Biochemist: How does a small binder grip a site that mixes acidic and basic side chains, aromatic rings and exposed loop backbone? Each polar group it covers gives up water and needs a partner in return. The target is an SMI1/KNR4 family protein from Pseudomonas, and the design is a 70-residue minibinder.

Target sequence: MNYLQKEIEGELLSNSIEVVRVLGVELDDFLNYVEDVFYVSYSGLDPRFIRETSGCYDADFWKKVVYQPENFVYLMVLDDEWHVWRFQAPKDLQLLLGKTSGFIYWLIDSKKKVLVFCGDSDEVVWSRAE

Starting binder: NEENYSPSFLRKAKHKILILLFLLDDLKEAIKNGESTEEIIKKMEEVLKEMSPEEFEMFLKELEKELEEQ

Structural biologist: Every structure and binding outcome here is a computed prediction, and none is measured in an assay. Each trial makes one mutation in the running best and is compared with it.

Biochemist: Does tyrosine in place of the binder's Ser8 strengthen or weaken the complex?

Structural biologist: It is predicted to weaken it greatly. Ser8, in the binder's first helix, hydrogen-bonds to the target's Asp122. Tyrosine keeps a hydroxyl but holds it much farther out, probably too far for that bond. The variant has no reliable placement on the target, so its contacts are unknown. Serine stays.

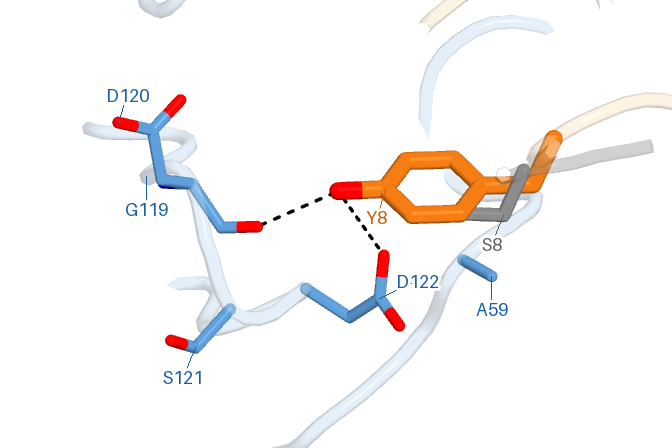
Tyrosine (orange) in place of Ser8 (gray), with target residues in blue, including Asp120, Ser121 and Asp122. Each close-up shows one of several predicted models, with close polar atoms joined by dashes; only those that persist from model to model count as bonds in the text.

Biochemist: Does glutamate in place of Lys12 give the binder better affinity than the running best?

Structural biologist: No, far poorer predicted affinity. One turn along the helix, Lys12 forms a salt bridge with the target's Asp122 and a hydrogen bond to its Asp120 backbone. No dependable pose emerges for glutamate, which presumably loses both and repels this acidic patch. Lysine is kept.

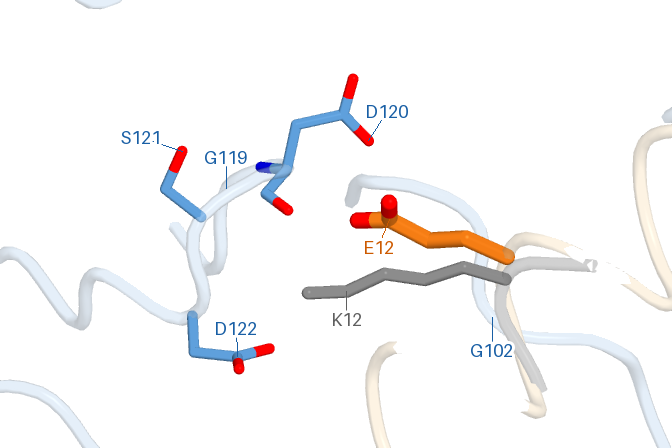
Glutamate in place of Lys12, overlaid on the earlier pose, with target Asp120 and Asp122.

Biochemist: Suppose the binder has tyrosine in place of Arg11. What happens to binding?

Structural biologist: It is expected to weaken sharply. Arg11 reaches from the first helix to lie against the target's Trp62 and Gly102 and hydrogen-bond to the backbone of Leu97 and Thr100. Its own backbone also bonds to that of Gly102. The variant's pose is uncertain, but tyrosine probably cannot replace arginine's several hydrogen-bond donors, and it is dropped.

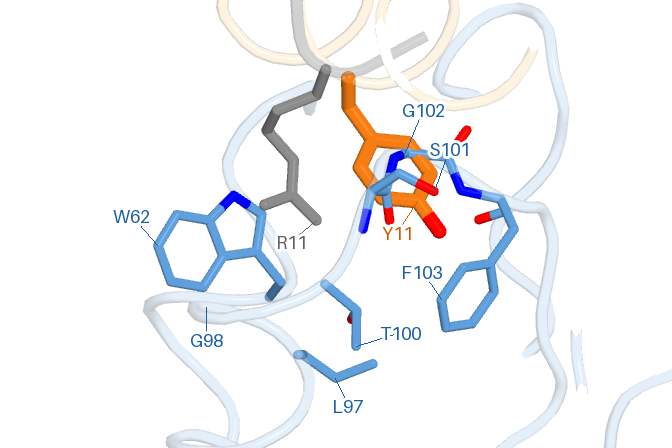
Tyrosine in place of Arg11, overlaid on the earlier pose, with target Trp62, Leu97, Thr100 and Gly102.

Biochemist: With lysine in place of His15, does the binder become less sticky toward the target?

Structural biologist: Yes, much less sticky in the prediction. His15, on the same helical face, hydrogen-bonds to the target's Ser101 and rests against both it and Phe103. A flexible, charged chain may be a poor substitute for that compact ring, though there is no trustworthy pose to inspect. The starting design remains the running best.

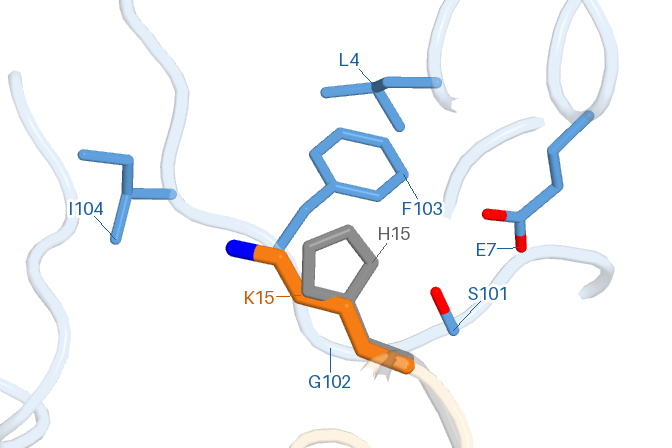
Lysine in place of His15, overlaid on the earlier pose, with target Ser101 and Phe103.

Biochemist: What is the expected outcome of threonine in place of the binder's Leu18?

Structural biologist: Improved binding is predicted. Both residues sit against the target's Glu7 from the first helix, and a smaller, polar side chain may suit that charged neighbour better. Elsewhere, binder Arg11 shifts a hydrogen bond from the target's Thr100 backbone to that of Ser101 and stops packing against Gly102. Binder Lys14 picks up the Thr100 backbone, and binder Glu39 meets the target's Met1, so the benefit may be indirect. Thr18 is carried forward.

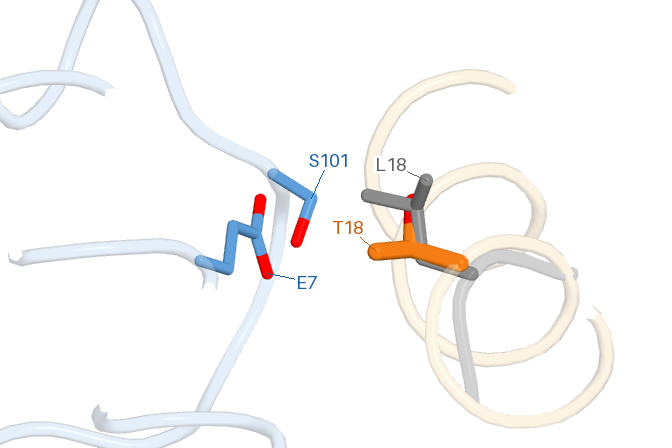
Threonine in place of Leu18, with target Glu7 and Ser101.

Biochemist: Does tryptophan in place of the binder's His15 strengthen or weaken the complex?

Structural biologist: It weakens the modelled complex severely. In the running best, His15 hydrogen-bonds to the target's Ser101 and nestles against its Gly102 and Phe103. Tryptophan yields no convincing pose, perhaps because its double ring is too large to fit beside this loop. Histidine stays.

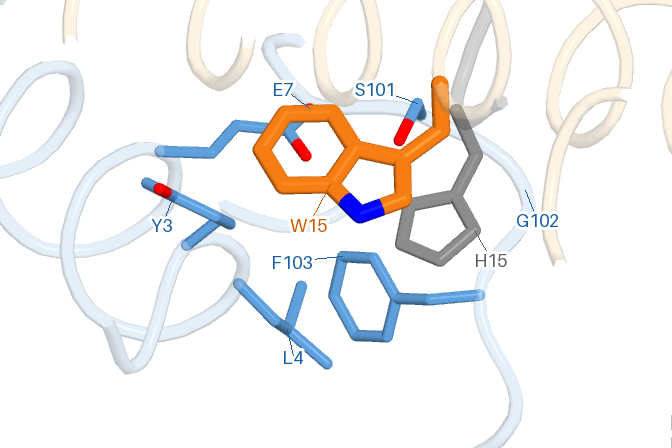
Tryptophan in place of His15, overlaid on the earlier pose, with target Ser101, Gly102 and Phe103.

Biochemist: Does tyrosine in place of Asp26 give the binder better affinity?

Structural biologist: No, the computed affinity is far poorer. Asp26, farther down the first helix, touches the target's Tyr3 and hydrogen-bonds to it. A short carboxylate is a good acceptor, and a bulky phenol probably cannot reproduce its geometry. The variant cannot be placed with confidence, and aspartate is retained.

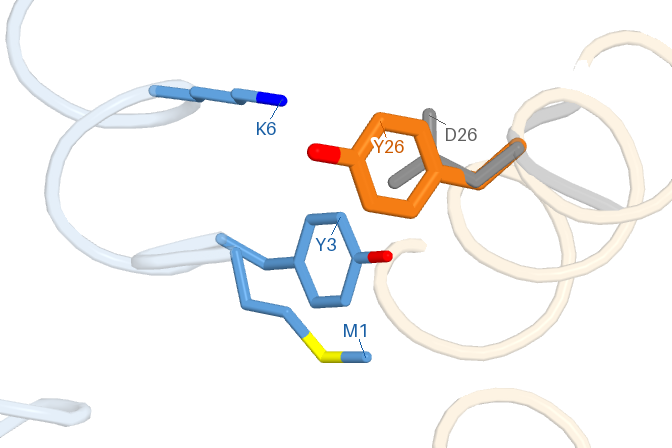
Tyrosine in place of Asp26, overlaid on the earlier pose, with target Met1, Tyr3 and Lys6.

Biochemist: Suppose arginine goes in place of the binder's Ile19. What happens?

Structural biologist: Binding is predicted to weaken. Ile19, in the first helix, leans on the target's Tyr3. Arginine keeps that contact and adds a salt bridge to the target's Asp79, but binder Ser8 and Lys14 lose their hydrogen bonds to Asp122 and the Thr100 backbone, and Thr18 leaves the target's Glu7. The new charge pair apparently does not repay those losses, so isoleucine stays.

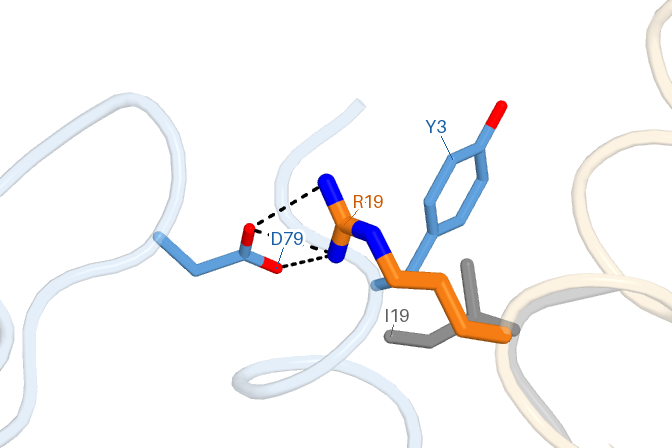
Arginine in place of Ile19, with target Tyr3 and Asp79.

Biochemist: With glutamate in place of Pro7, is the binder less sticky?

Structural biologist: No, it is predicted to be stickier. Pro7, early in the first helix, has no consistent contact with the target. Glutamate forms a salt bridge with the target's Lys63, which seems to outweigh the repulsion from lying near its Asp60. This mutation joins Thr18 in the running best.

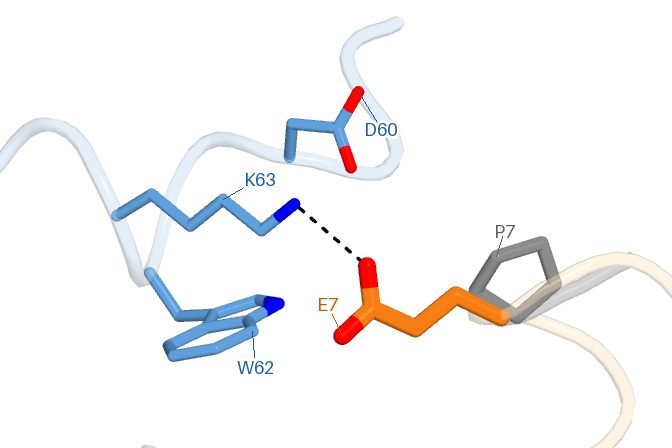
Glutamate in place of Pro7, with target Asp60, Trp62 and Lys63.

Biochemist: What is the expected outcome of leucine in place of the binder's Phe22?

Structural biologist: Greatly diminished binding, by the prediction. Phe22, in the first helix, spans the target's Tyr3, Lys6 and Glu7. Leucine reaches only Tyr3, and binder Lys14 loses its bond to the target's Thr100 backbone. Hydrophobic character alone seems insufficient to replace the broad ring, which is kept.

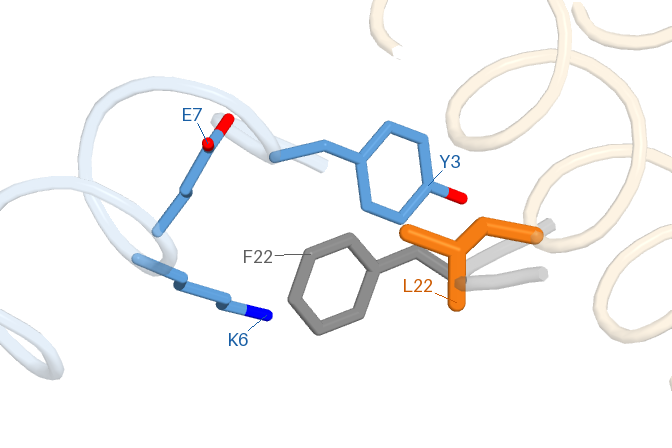
Leucine in place of Phe22, with target Tyr3, Lys6 and Glu7.

Biochemist: Does valine in place of the binder's Arg11 strengthen or weaken the complex?

Structural biologist: A large weakening is predicted. Arg11 now lies against the target's Trp62 and Ser101 and hydrogen-bonds to the backbone at Leu97, Ser101 and Gly102. Valine leaves the pose unresolved, but it is short and has no side-chain donor. Together with the tyrosine trial, this suggests that arginine's reach and donors matter. Arginine stays.

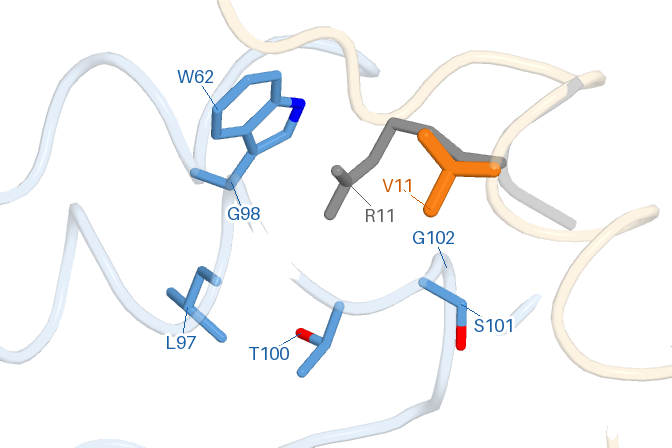
Valine in place of Arg11, overlaid on the earlier pose, with target Trp62, Leu97 and Ser101.

Biochemist: Does valine in place of Phe22 give the binder better affinity than the running best?

Structural biologist: No, much poorer modelled affinity. Like leucine, valine keeps the target's Tyr3 but loses its Lys6 and Glu7. Binder His15 gains contact with the target's Leu4, while Lys14 loses its Thr100 backbone bond and Thr18 parts from the target's Glu7. Again the smaller side chain seems to cover too little, and Phe22 remains.

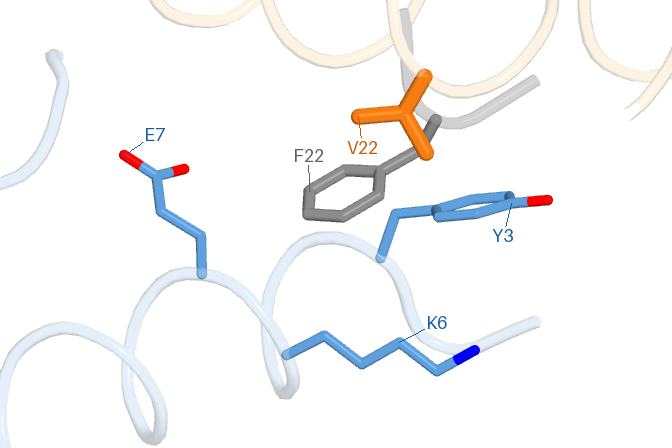
Valine in place of Phe22, with target Tyr3, Lys6 and Glu7.

Biochemist: Suppose the binder carries isoleucine in place of Lys43. What follows?

Structural biologist: Little change in predicted binding. Lys43, in the second helix, touches the target's Met1 and forms a salt bridge with its Asp80. Isoleucine keeps only the Met1 contact. The bridge may be worth little, as is common when water competes for the charges. With no gain, lysine stays.

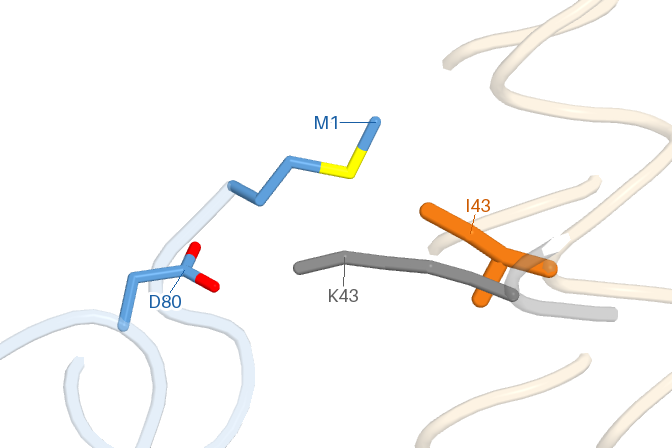
Isoleucine in place of Lys43, with target Met1 and Asp80.

Biochemist: With alanine in place of Leu23, does the binder become less sticky?

Structural biologist: No, stickier in the prediction. Either residue contacts the target's Tyr3 from the first helix. With alanine, binder Lys43 also reaches Tyr3, and His15 meets the target's Leu4 while giving up its hydrogen bond to Ser101. The small, helix-favoring side chain may let the surfaces settle together better. Ala23 is carried forward.

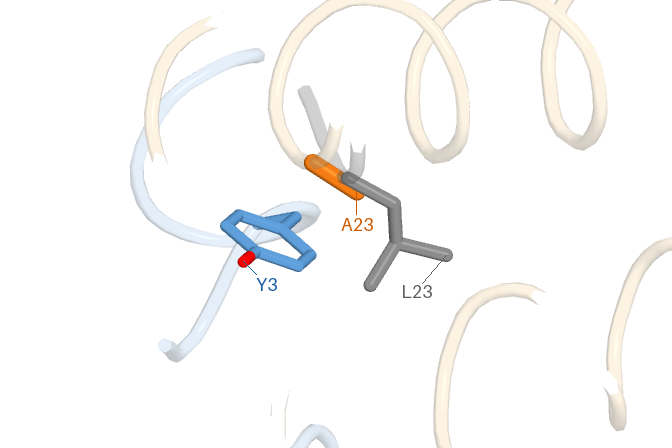
Alanine in place of Leu23, with target Tyr3.

Biochemist: What is the expected outcome of arginine in place of the binder's Lys14?

Structural biologist: Binding is expected to be about unchanged. From the first helix, Lys14 hydrogen-bonds to the target's backbone at Lys99 and Thr100 and lies along Thr100 and Ser101. Arginine keeps only the Ser101 contact, and binder Arg11 loses its bond to that residue's backbone. The contacts do not explain why these losses cost so little. Lysine is retained.

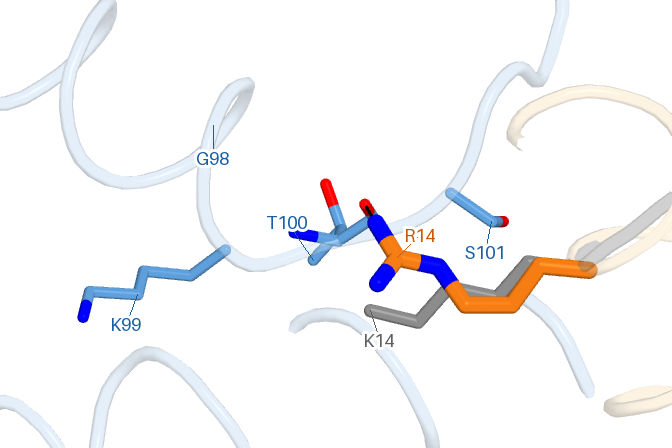
Arginine in place of Lys14, with target Lys99, Thr100 and Ser101.

Biochemist: Does phenylalanine in place of the binder's His15 strengthen or weaken the complex?

Structural biologist: It is predicted to weaken it greatly. His15 now rests against the target's Leu4 and Phe103, seemingly good company for phenylalanine, yet the variant finds no reliable pose. Since lysine and tryptophan also fare badly, the position may need a ring that is both small and polar. Histidine stays.

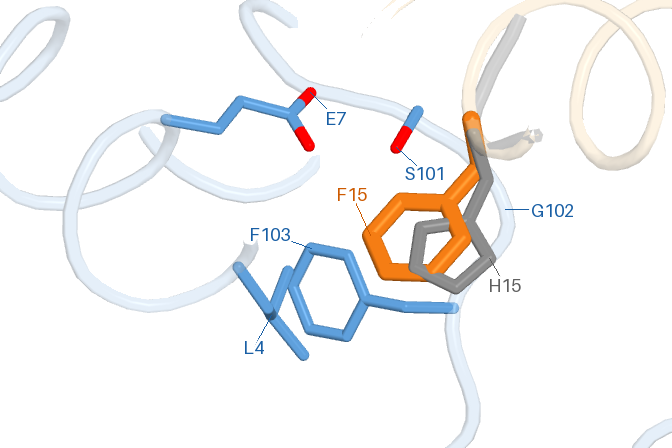
Phenylalanine in place of His15, overlaid on the earlier pose, with target Leu4, Ser101 and Phe103.

Biochemist: Which design is best overall?

Structural biologist: The one with glutamate in place of Pro7, threonine in place of Leu18 and alanine in place of Leu23. Its predicted binding is far better than the starting design's, and its interface is modelled with confidence.

Final binder: NEENYSESFLRKAKHKITILLFALDDLKEAIKNGESTEEIIKKMEEVLKEMSPEEFEMFLKELEKELEEQ

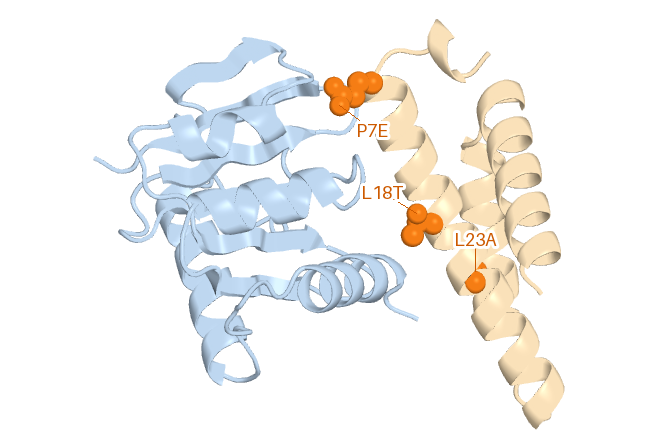
The whole final complex, with the target pale blue, the binder pale orange and the side chains that differ from the start as orange spheres.

Biochemist: What does this target want from a binder?

Structural biologist: The predictions favor one helix carrying most of the interface. Its early part offers a small hydroxyl at position 8 and a positive charge at 12 for the target's Asp122, arginine at 11 for the backbone around the Ser101 loop, and histidine at 15 beside Phe103. Glutamate at 7 adds a partner for the target's Lys63. Farther along, they favor threonine at 18 against the target's Glu7, and around its Tyr3, isoleucine at 19, a broad aromatic ring at 22, a small side chain at 23 and a short acceptor at 26. Binder positions 14 and 43 each tolerate the one substitution tried.

They disfavor bulky rings at 8 and 26, a negative charge at 12, smaller aliphatic side chains at 22, every replacement tried at 11 and 15, and a salt bridge from 19 that comes at the expense of existing contacts.